# Side-chain replacements in a minibinder for an ATP-binding protein

The target, an ATP-binding protein from the Bacteroidota/Chlorobiota group: MANQQTYKSTLTIPSQTERLNDVREFVSELARTHGFIEDDINKITIAVDEACTNIIKHGYAYAPDKNITIDIVRKGNDFEIIISDNGKQFDANAIQSPDMKDYFAHYRRGGLGVYLMKRIMDKVEFNLHSDKNVLRMIKTLH

The starting binder, 63 residues long: SEEIMKFFKIFIKKLRFLIEYIRFLQKNGKISDDEAEKILDIILDLYLAFKKEYWEFERKKKQ

This is the structural model for those sequences.
Amino acid sequence: MANQQTYKSTLTIPSQTERLNDVREFVSELARTHGFIEDDINKITIAVDEACTNIIKHGYAYAPDKNITIDIVRKGNDFEIIISDNGKQFDANAIQSPDMKDYFAHYRRGGLGVYLMKRIMDKVEFNLHSDKNVLRMIKTLH
Amino acid sequence: SEEIMKFFKIFIKKLRFLIEYIRFLQKNGKISDDEAEKILDIILDLYLAFKKEYWEFERKKKQ
């Protein structure tokens, strides 16, 4: 029987690459508690690291006085990660072009991180609520 | 050591480039989706392993 109790944990960090280790420990420990095996814990941790790196680098352009909030919601077998920021939105869409330079430019502007998130996680959604970017990722424990 | 971390950084960058290239080939029909997914699974496993090792070196260096 699936566990119906909901658990929510929150971490807020300044937009600084030095703080990404705190994010990785926060996510990996909660993923371990949820019951993921180490291979999946590492994948989930990479997806969050890519997301936060995109926000720091492309969303905030390395402005160190901005905030990133990570909410982890665990309900039943679902491990949901919600990442919020007030930065510039990066392009989540795949590009269509025969020109290799266009692909490489897109990927370097954050598109590779988006691809990696989508390859790792079962669900990836990018939403804009007023001035707040909200990224929602879900991986289901099997 | 700083040389080991630099090696990991370079290798991680090359793995990211390889992902970009395989995706380009896939989207331009040069390899099938099935072929691309098999190759990308291998590259992702390598990327994950080297990112983890790099993070461990980075964490220990700050201690």

The site is mostly helical. Binder helix 1 lies against a hydrophobic stretch of the target that includes Met100, Tyr103, Phe104, Tyr107, Leu112 and Tyr115. Helix 2 covers target Ile46 and Leu116 and meets the target's charged Arg24, Asp49, Glu50 and Arg119. All structures and outcomes here are computed predictions, untested by experiment.

## Phe17Leu + Glu37Leu + Glu58Asp

Should I prioritize this variant over the starting binder?

Prediction: No, expected binding falls sharply. Binder position 17 loses target Phe104, Leu37 trades a hydrogen bond to target Arg119 for packing against target Tyr115, and position 58 loses its salt bridge to target Arg24. The binder also shifts, so these losses need not be local effects.

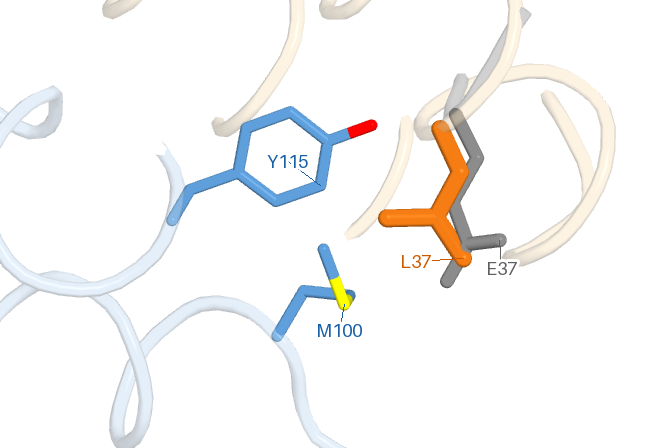
Glu37Leu near target Met100 and Tyr115, with the old binder overlaid on the new pose (old side chain gray, new orange, target blue). In every panel, a dashed line is a polar contact in that particular model; the description keeps to bonds found in a majority of the models.

## Arg16Tyr + Phe24Tyr

I'm thinking about these two tyrosines. Worth it?

Prediction: Probably not; binding is predicted to drop steeply. Neutral Tyr16 still touches target Leu112 but cannot replace arginine's salt bridge to target Glu50. The binder moves, and position 24 leaves target Pro98, Met100 and Tyr103.

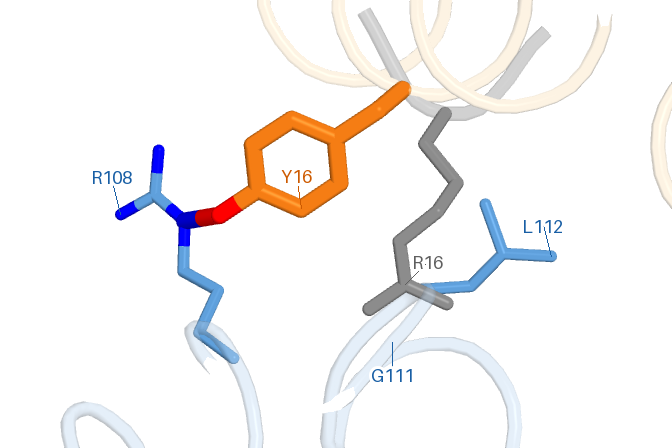
Arg16Tyr near target Arg108, Gly111 and Leu112, with the old binder overlaid on the new pose.

## Phe17Ala + Phe24Ala + Tyr47Leu

Could you check whether this gives the target a stronger partner?

Prediction: No, a weaker one is expected. Neither alanine keeps a steady hold on the target's hydrophobic stretch. Binder Leu47 lacks a hydroxyl for hydrogen bonding to target Glu50 and only grazes target Leu116. New polar contacts elsewhere apparently do not compensate.

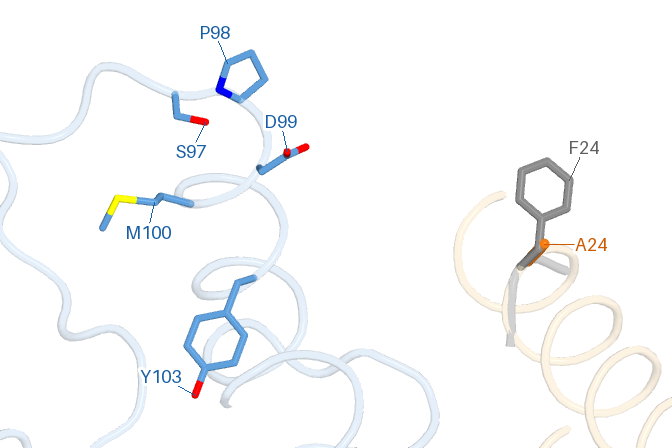
Phe24Ala beside target Pro98, Met100 and Tyr103.

## Arg16Trp + Lys27Glu

Does this variant gain or lose affinity?

Prediction: It loses much of its computed affinity. Binder Trp16 keeps target Leu112 but gives up the salt bridge to target Glu50, while Glu27 loses lysine's packing against target Tyr103. A ring may be a poor substitute for positive charge at position 16, though neither replacement is isolated.

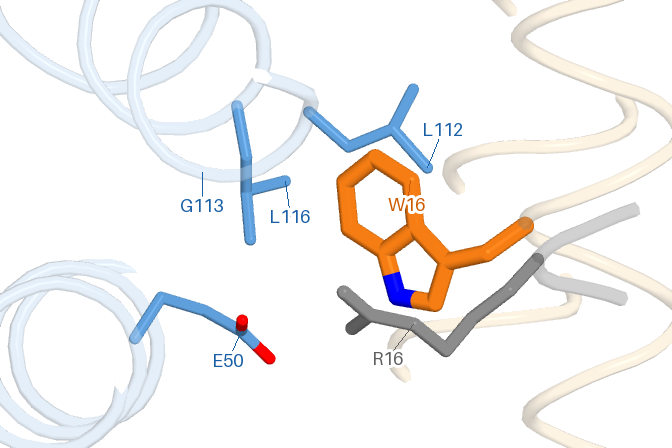
Arg16Trp among target Glu50, Leu112 and Leu116.

## Leu40Tyr + Tyr47Arg

Is this variant worth pursuing?

Prediction: No, it is modelled to bind far worse. Binder Tyr47 normally hydrogen bonds to target Glu50 and rests on target Leu116, where a charge may be unwelcome. The variant cannot be placed reliably, so contacts cannot settle the cause.

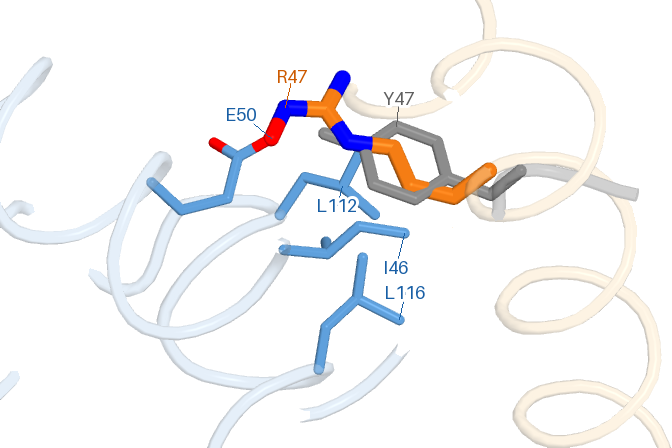
Tyr47Arg with target Ile46, Glu50, Leu112 and Leu116.

## Leu44Ile + Trp55Phe

Should I prioritize this pair when choosing binders to make?

Prediction: Yes, predicted binding rises. Binder Leu44 packs only against target Arg119, whereas Ile44, branching nearer the backbone, also reaches target Tyr115 and Leu116. The smaller Phe55 keeps target Arg24 and Asp49 but releases Thr45 and Ile46. The wider packing at 44 plausibly helps, though the credit cannot be divided. Both replacements are carried forward.

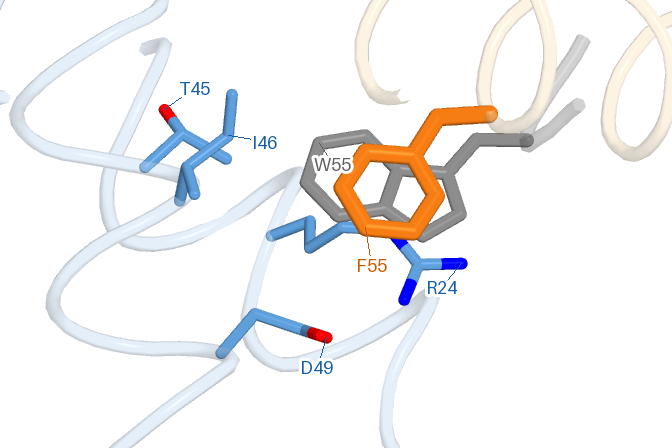
Trp55Phe against target Arg24, Thr45, Ile46 and Asp49.

## Arg23His + Tyr47Trp

I'm considering these two replacements. Worth it?

Prediction: Probably not; binding is expected to fall. Binder His23 preserves arginine's contacts with target Tyr107 and Tyr115. The bulkier Trp47 touches target Ile46, Glu50 and Leu116 but loses the hydrogen bond to Glu50, which may be the cost. Binder Ile44 also slips off target Tyr115.

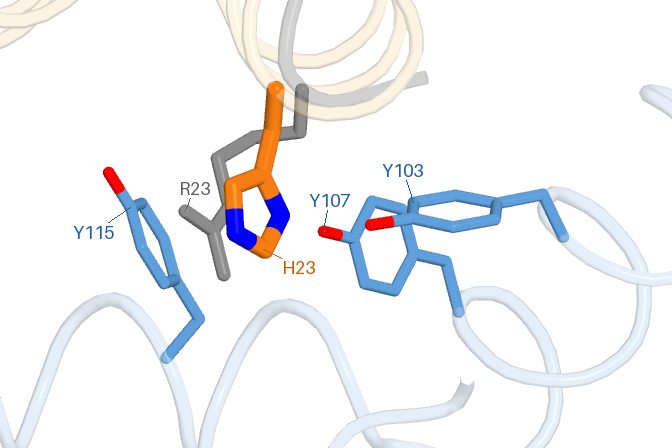
Arg23His beside target Tyr103, Tyr107 and Tyr115.

## Arg23Leu + Phe24Ala

Would this be a stronger partner than the best design so far?

Prediction: No, a weaker one is predicted. Binder Leu23 keeps target Tyr115 but neither packs against nor hydrogen bonds to target Tyr107, and Ala24 makes no lasting contact. The binder shifts, and its Glu20 and Tyr21 lose target Phe104 and Met100, respectively.

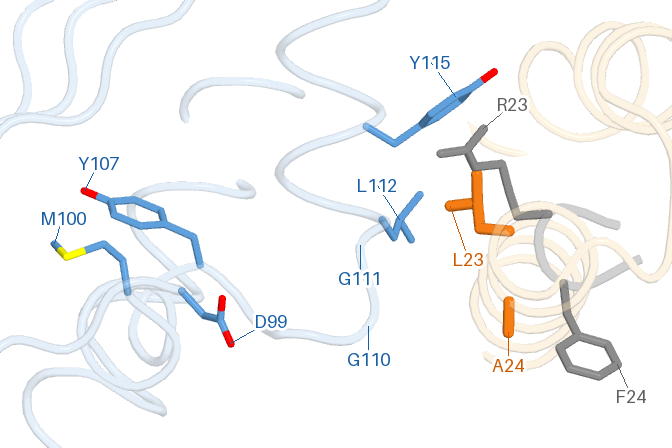
Arg23Leu + Phe24Ala near target Met100, Tyr107, Leu112 and Tyr115.

## Phe24Asp + Lys51Leu

Is affinity gained or lost here?

Prediction: A large loss is expected. Binder Asp24 makes no steady contact, perhaps because a carboxylate is costly to bury beside target Pro98 and Met100. Binder Leu51 still touches target Ile46 but has no charge to pair with target Asp49, and the binder moves.

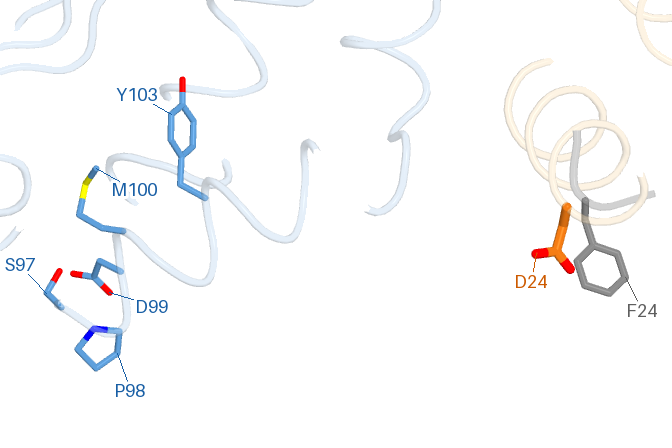
Phe24Asp near target Pro98, Met100 and Tyr103.

## Glu20Asp + Asn28Arg + Lys51Ser

Is this combination worth pursuing for binding?

Prediction: No, modelled binding is much worse. The shorter Asp20 keeps target Leu112 but loses Phe104 and Tyr107, and binder Ser51 forfeits the salt bridge to target Asp49. Binder Arg28 merely moves a hydrogen bond along the target's backbone, from Ser97 to Pro98.

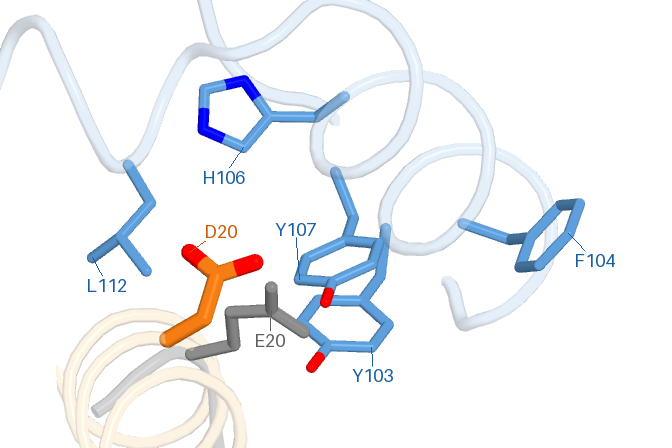
Glu20Asp with target Phe104, Tyr107 and Leu112.

## Arg16His + Phe24Leu + Leu48Met

Should this variant be a priority?

Prediction: No, computed binding falls a long way. Binder His16 loses the salt bridge to target Glu50, and Leu24 holds none of phenylalanine's contacts. Binder Met48 keeps target Ile46 and reaches Ile120, but gives up target Asn42 and Lys43.

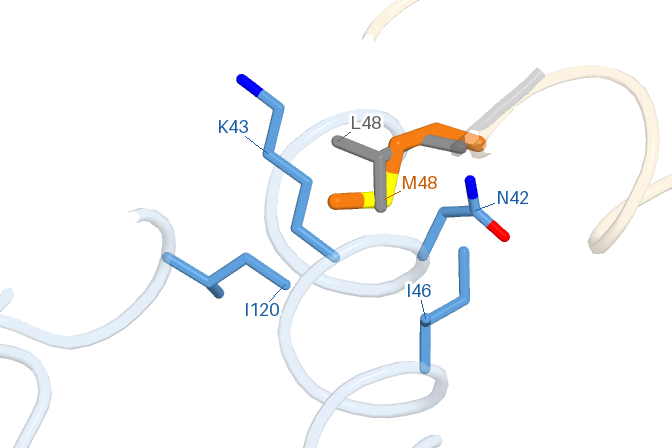
Leu48Met among target Asn42, Lys43, Ile46 and Ile120.

## Arg23Met + Ile44Leu + Lys51Phe

I'm thinking about this trio. Worth it?

Prediction: Probably not; a steep fall in binding is predicted. The replacements remove the groups that bond to target Tyr107 and Asp49, and restore leucine at binder position 44. Any of these might matter, but no trustworthy arrangement of the complex emerges to show which.

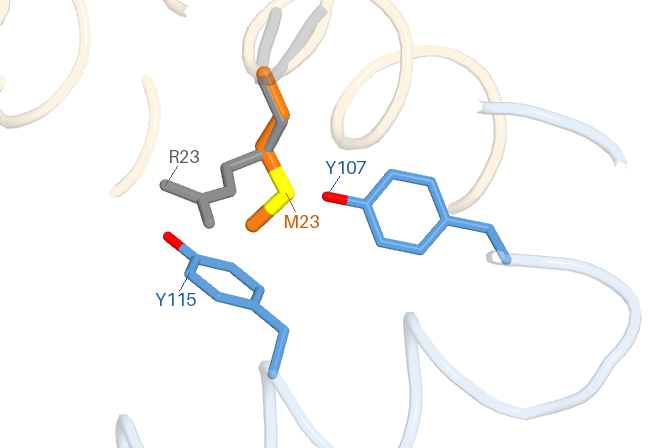
Arg23Met near target Tyr107 and Tyr115, with the variant overlaid on the earlier design's pose.

## Phe24Val + Lys52Arg + Arg59Gln

Could you check whether the target gets a stronger partner here?

Prediction: No, a roughly equivalent one is expected. Binder Val24 fits against target Met100, Tyr103, Phe104 and Tyr107, so packing here needs no ring. Binder Arg52 keeps target Asn42, while Gln59 loses a salt bridge to target Glu25. Gains and losses may cancel, and the variant is not kept.

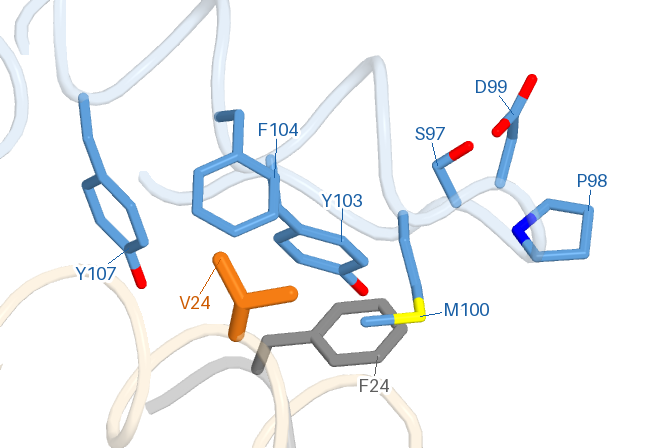
Phe24Val among target Met100, Tyr103, Phe104 and Tyr107.

## Tyr21His + Phe24Leu + Leu40Val

Does this variant gain or lose affinity against the best design so far?

Prediction: It loses a great deal of predicted affinity. Binder His21 lets go of target Met100, and neither Leu24 nor Val40 keeps a lasting contact. The binder shifts, and its Phe17 and Glu20 come away from target Phe104, suggesting a looser grip along helix 1.

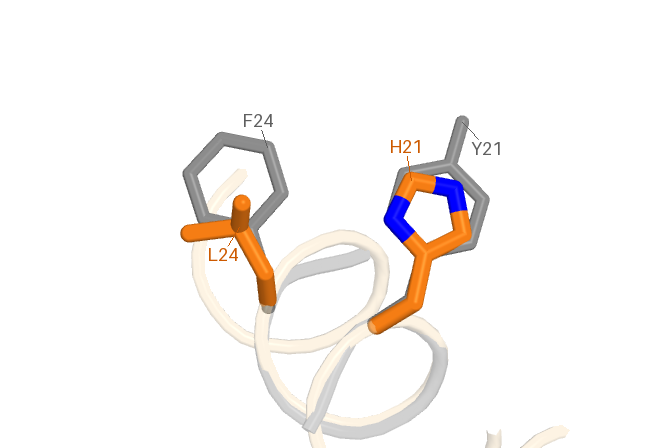
Tyr21His + Phe24Leu, with the old binder overlaid on the new pose and no target residue near enough to draw.

## Glu20Met + Phe24Ala + Asn28Ser

Is this variant worth pursuing for binding?

Prediction: Yes, it is predicted to bind better. Binder Met20 covers target Phe104, Tyr107 and Leu112 as glutamate does, plausibly without the cost of burying a charge. Ala24 now touches target Met100 and Phe104, and Ser28 trades a hydrogen bond to target Ser97 for packing against target Tyr103.

Binder Leu25 and Lys27 add contacts too, suggesting that helix 1 settles more snugly. Phe24Ala also appears in two losing variants, so its effect seems to depend on its neighbors. All three replacements are carried forward.

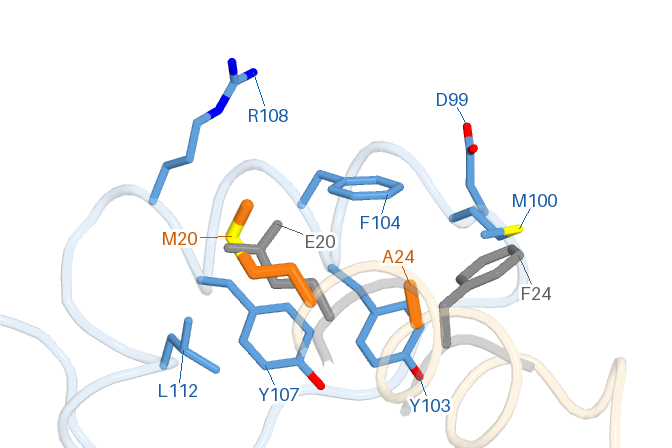
Glu20Met + Phe24Ala among target Met100, Phe104, Tyr107 and Leu112.

## Tyr21Gln + Arg59Ala

Should I prioritize these two replacements?

Prediction: No, modelled binding falls. Binder Tyr21 lies against target Met100 and Phe104, and polar Gln21 holds neither. Binder Phe17 and Met20 lose target Phe104 as well. Position 59 only brushes the target before and after, so the missing ring is the likelier cause.

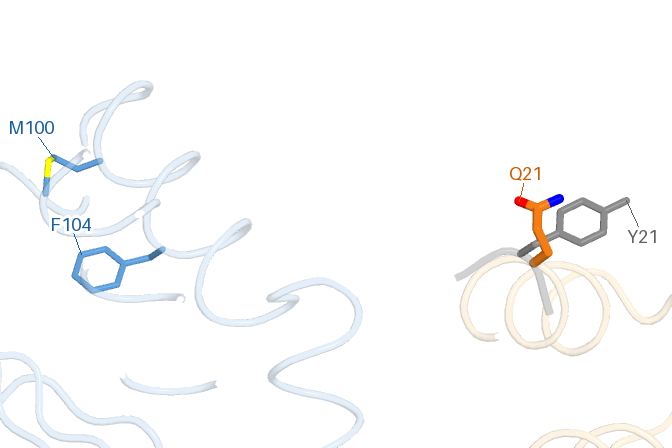
Tyr21Gln beside target Met100 and Phe104.

## Lys6Ala + Arg23Leu + Glu58Asp

I'm considering this combination. Worth it?

Prediction: Not for binding; little change is expected. Binder position 6 has no regular contact either way, Leu23 retains the packing against target Tyr107 and Tyr115, and Asp58 still pairs with target Arg24. These preserved contacts may explain the similar result, and the variant is not kept.

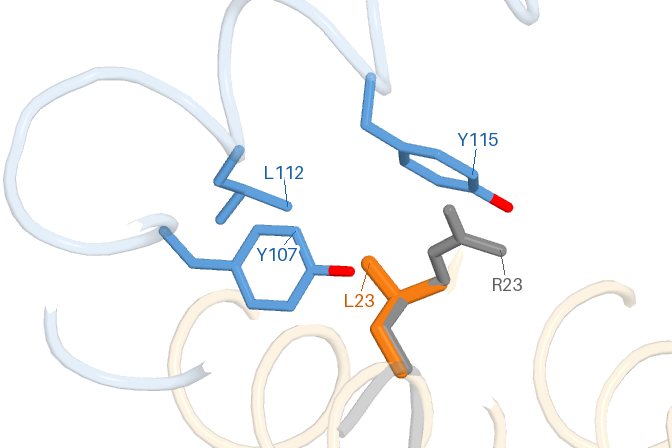
Arg23Leu near target Tyr107, Leu112 and Tyr115.

## The resulting design and what the target favors

The best design overall carries Glu20Met + Phe24Ala + Asn28Ser + Leu44Ile + Trp55Phe. It is predicted to bind far better than the starting binder, through a confidently modelled interface.

Its sequence: SEEIMKFFKIFIKKLRFLIMYIRALQKSGKISDDEAEKILDIIIDLYLAFKKEYFEFERKKKQ

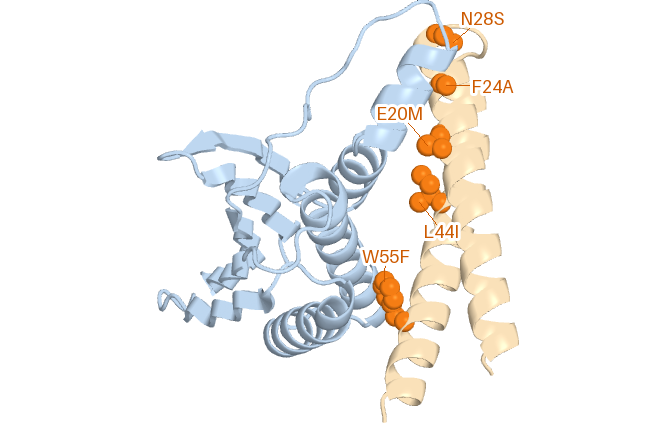
The whole final complex, with the target pale blue, the binder pale orange and the replaced side chains as orange spheres.

On binder helix 1, the predictions favor a largely nonpolar face against target Met100, Phe104, Tyr107 and Leu112: rings at 17 and 21, and methionine at 20 together with small residues at 24 and 28. Position 24 depends on context, and variants with tyrosine, leucine or aspartate there fare badly. On helix 2, they favor Ile44 against target Tyr115 and Leu116, Leu48 over target Ile46, and Phe55 beside target Arg24.

Around this packing, the predictions favor matched polar partners: binder Arg16 and Tyr47 for target Glu50, binder Lys51 for target Asp49, acids at 37 and 41 for target Arg119, and an acid at 58 for target Arg24. Every variant that replaces binder Arg16, Phe17, Tyr21, Tyr47 or Lys51 is predicted to bind worse. None of those replacements is tested alone, but they are the first to avoid.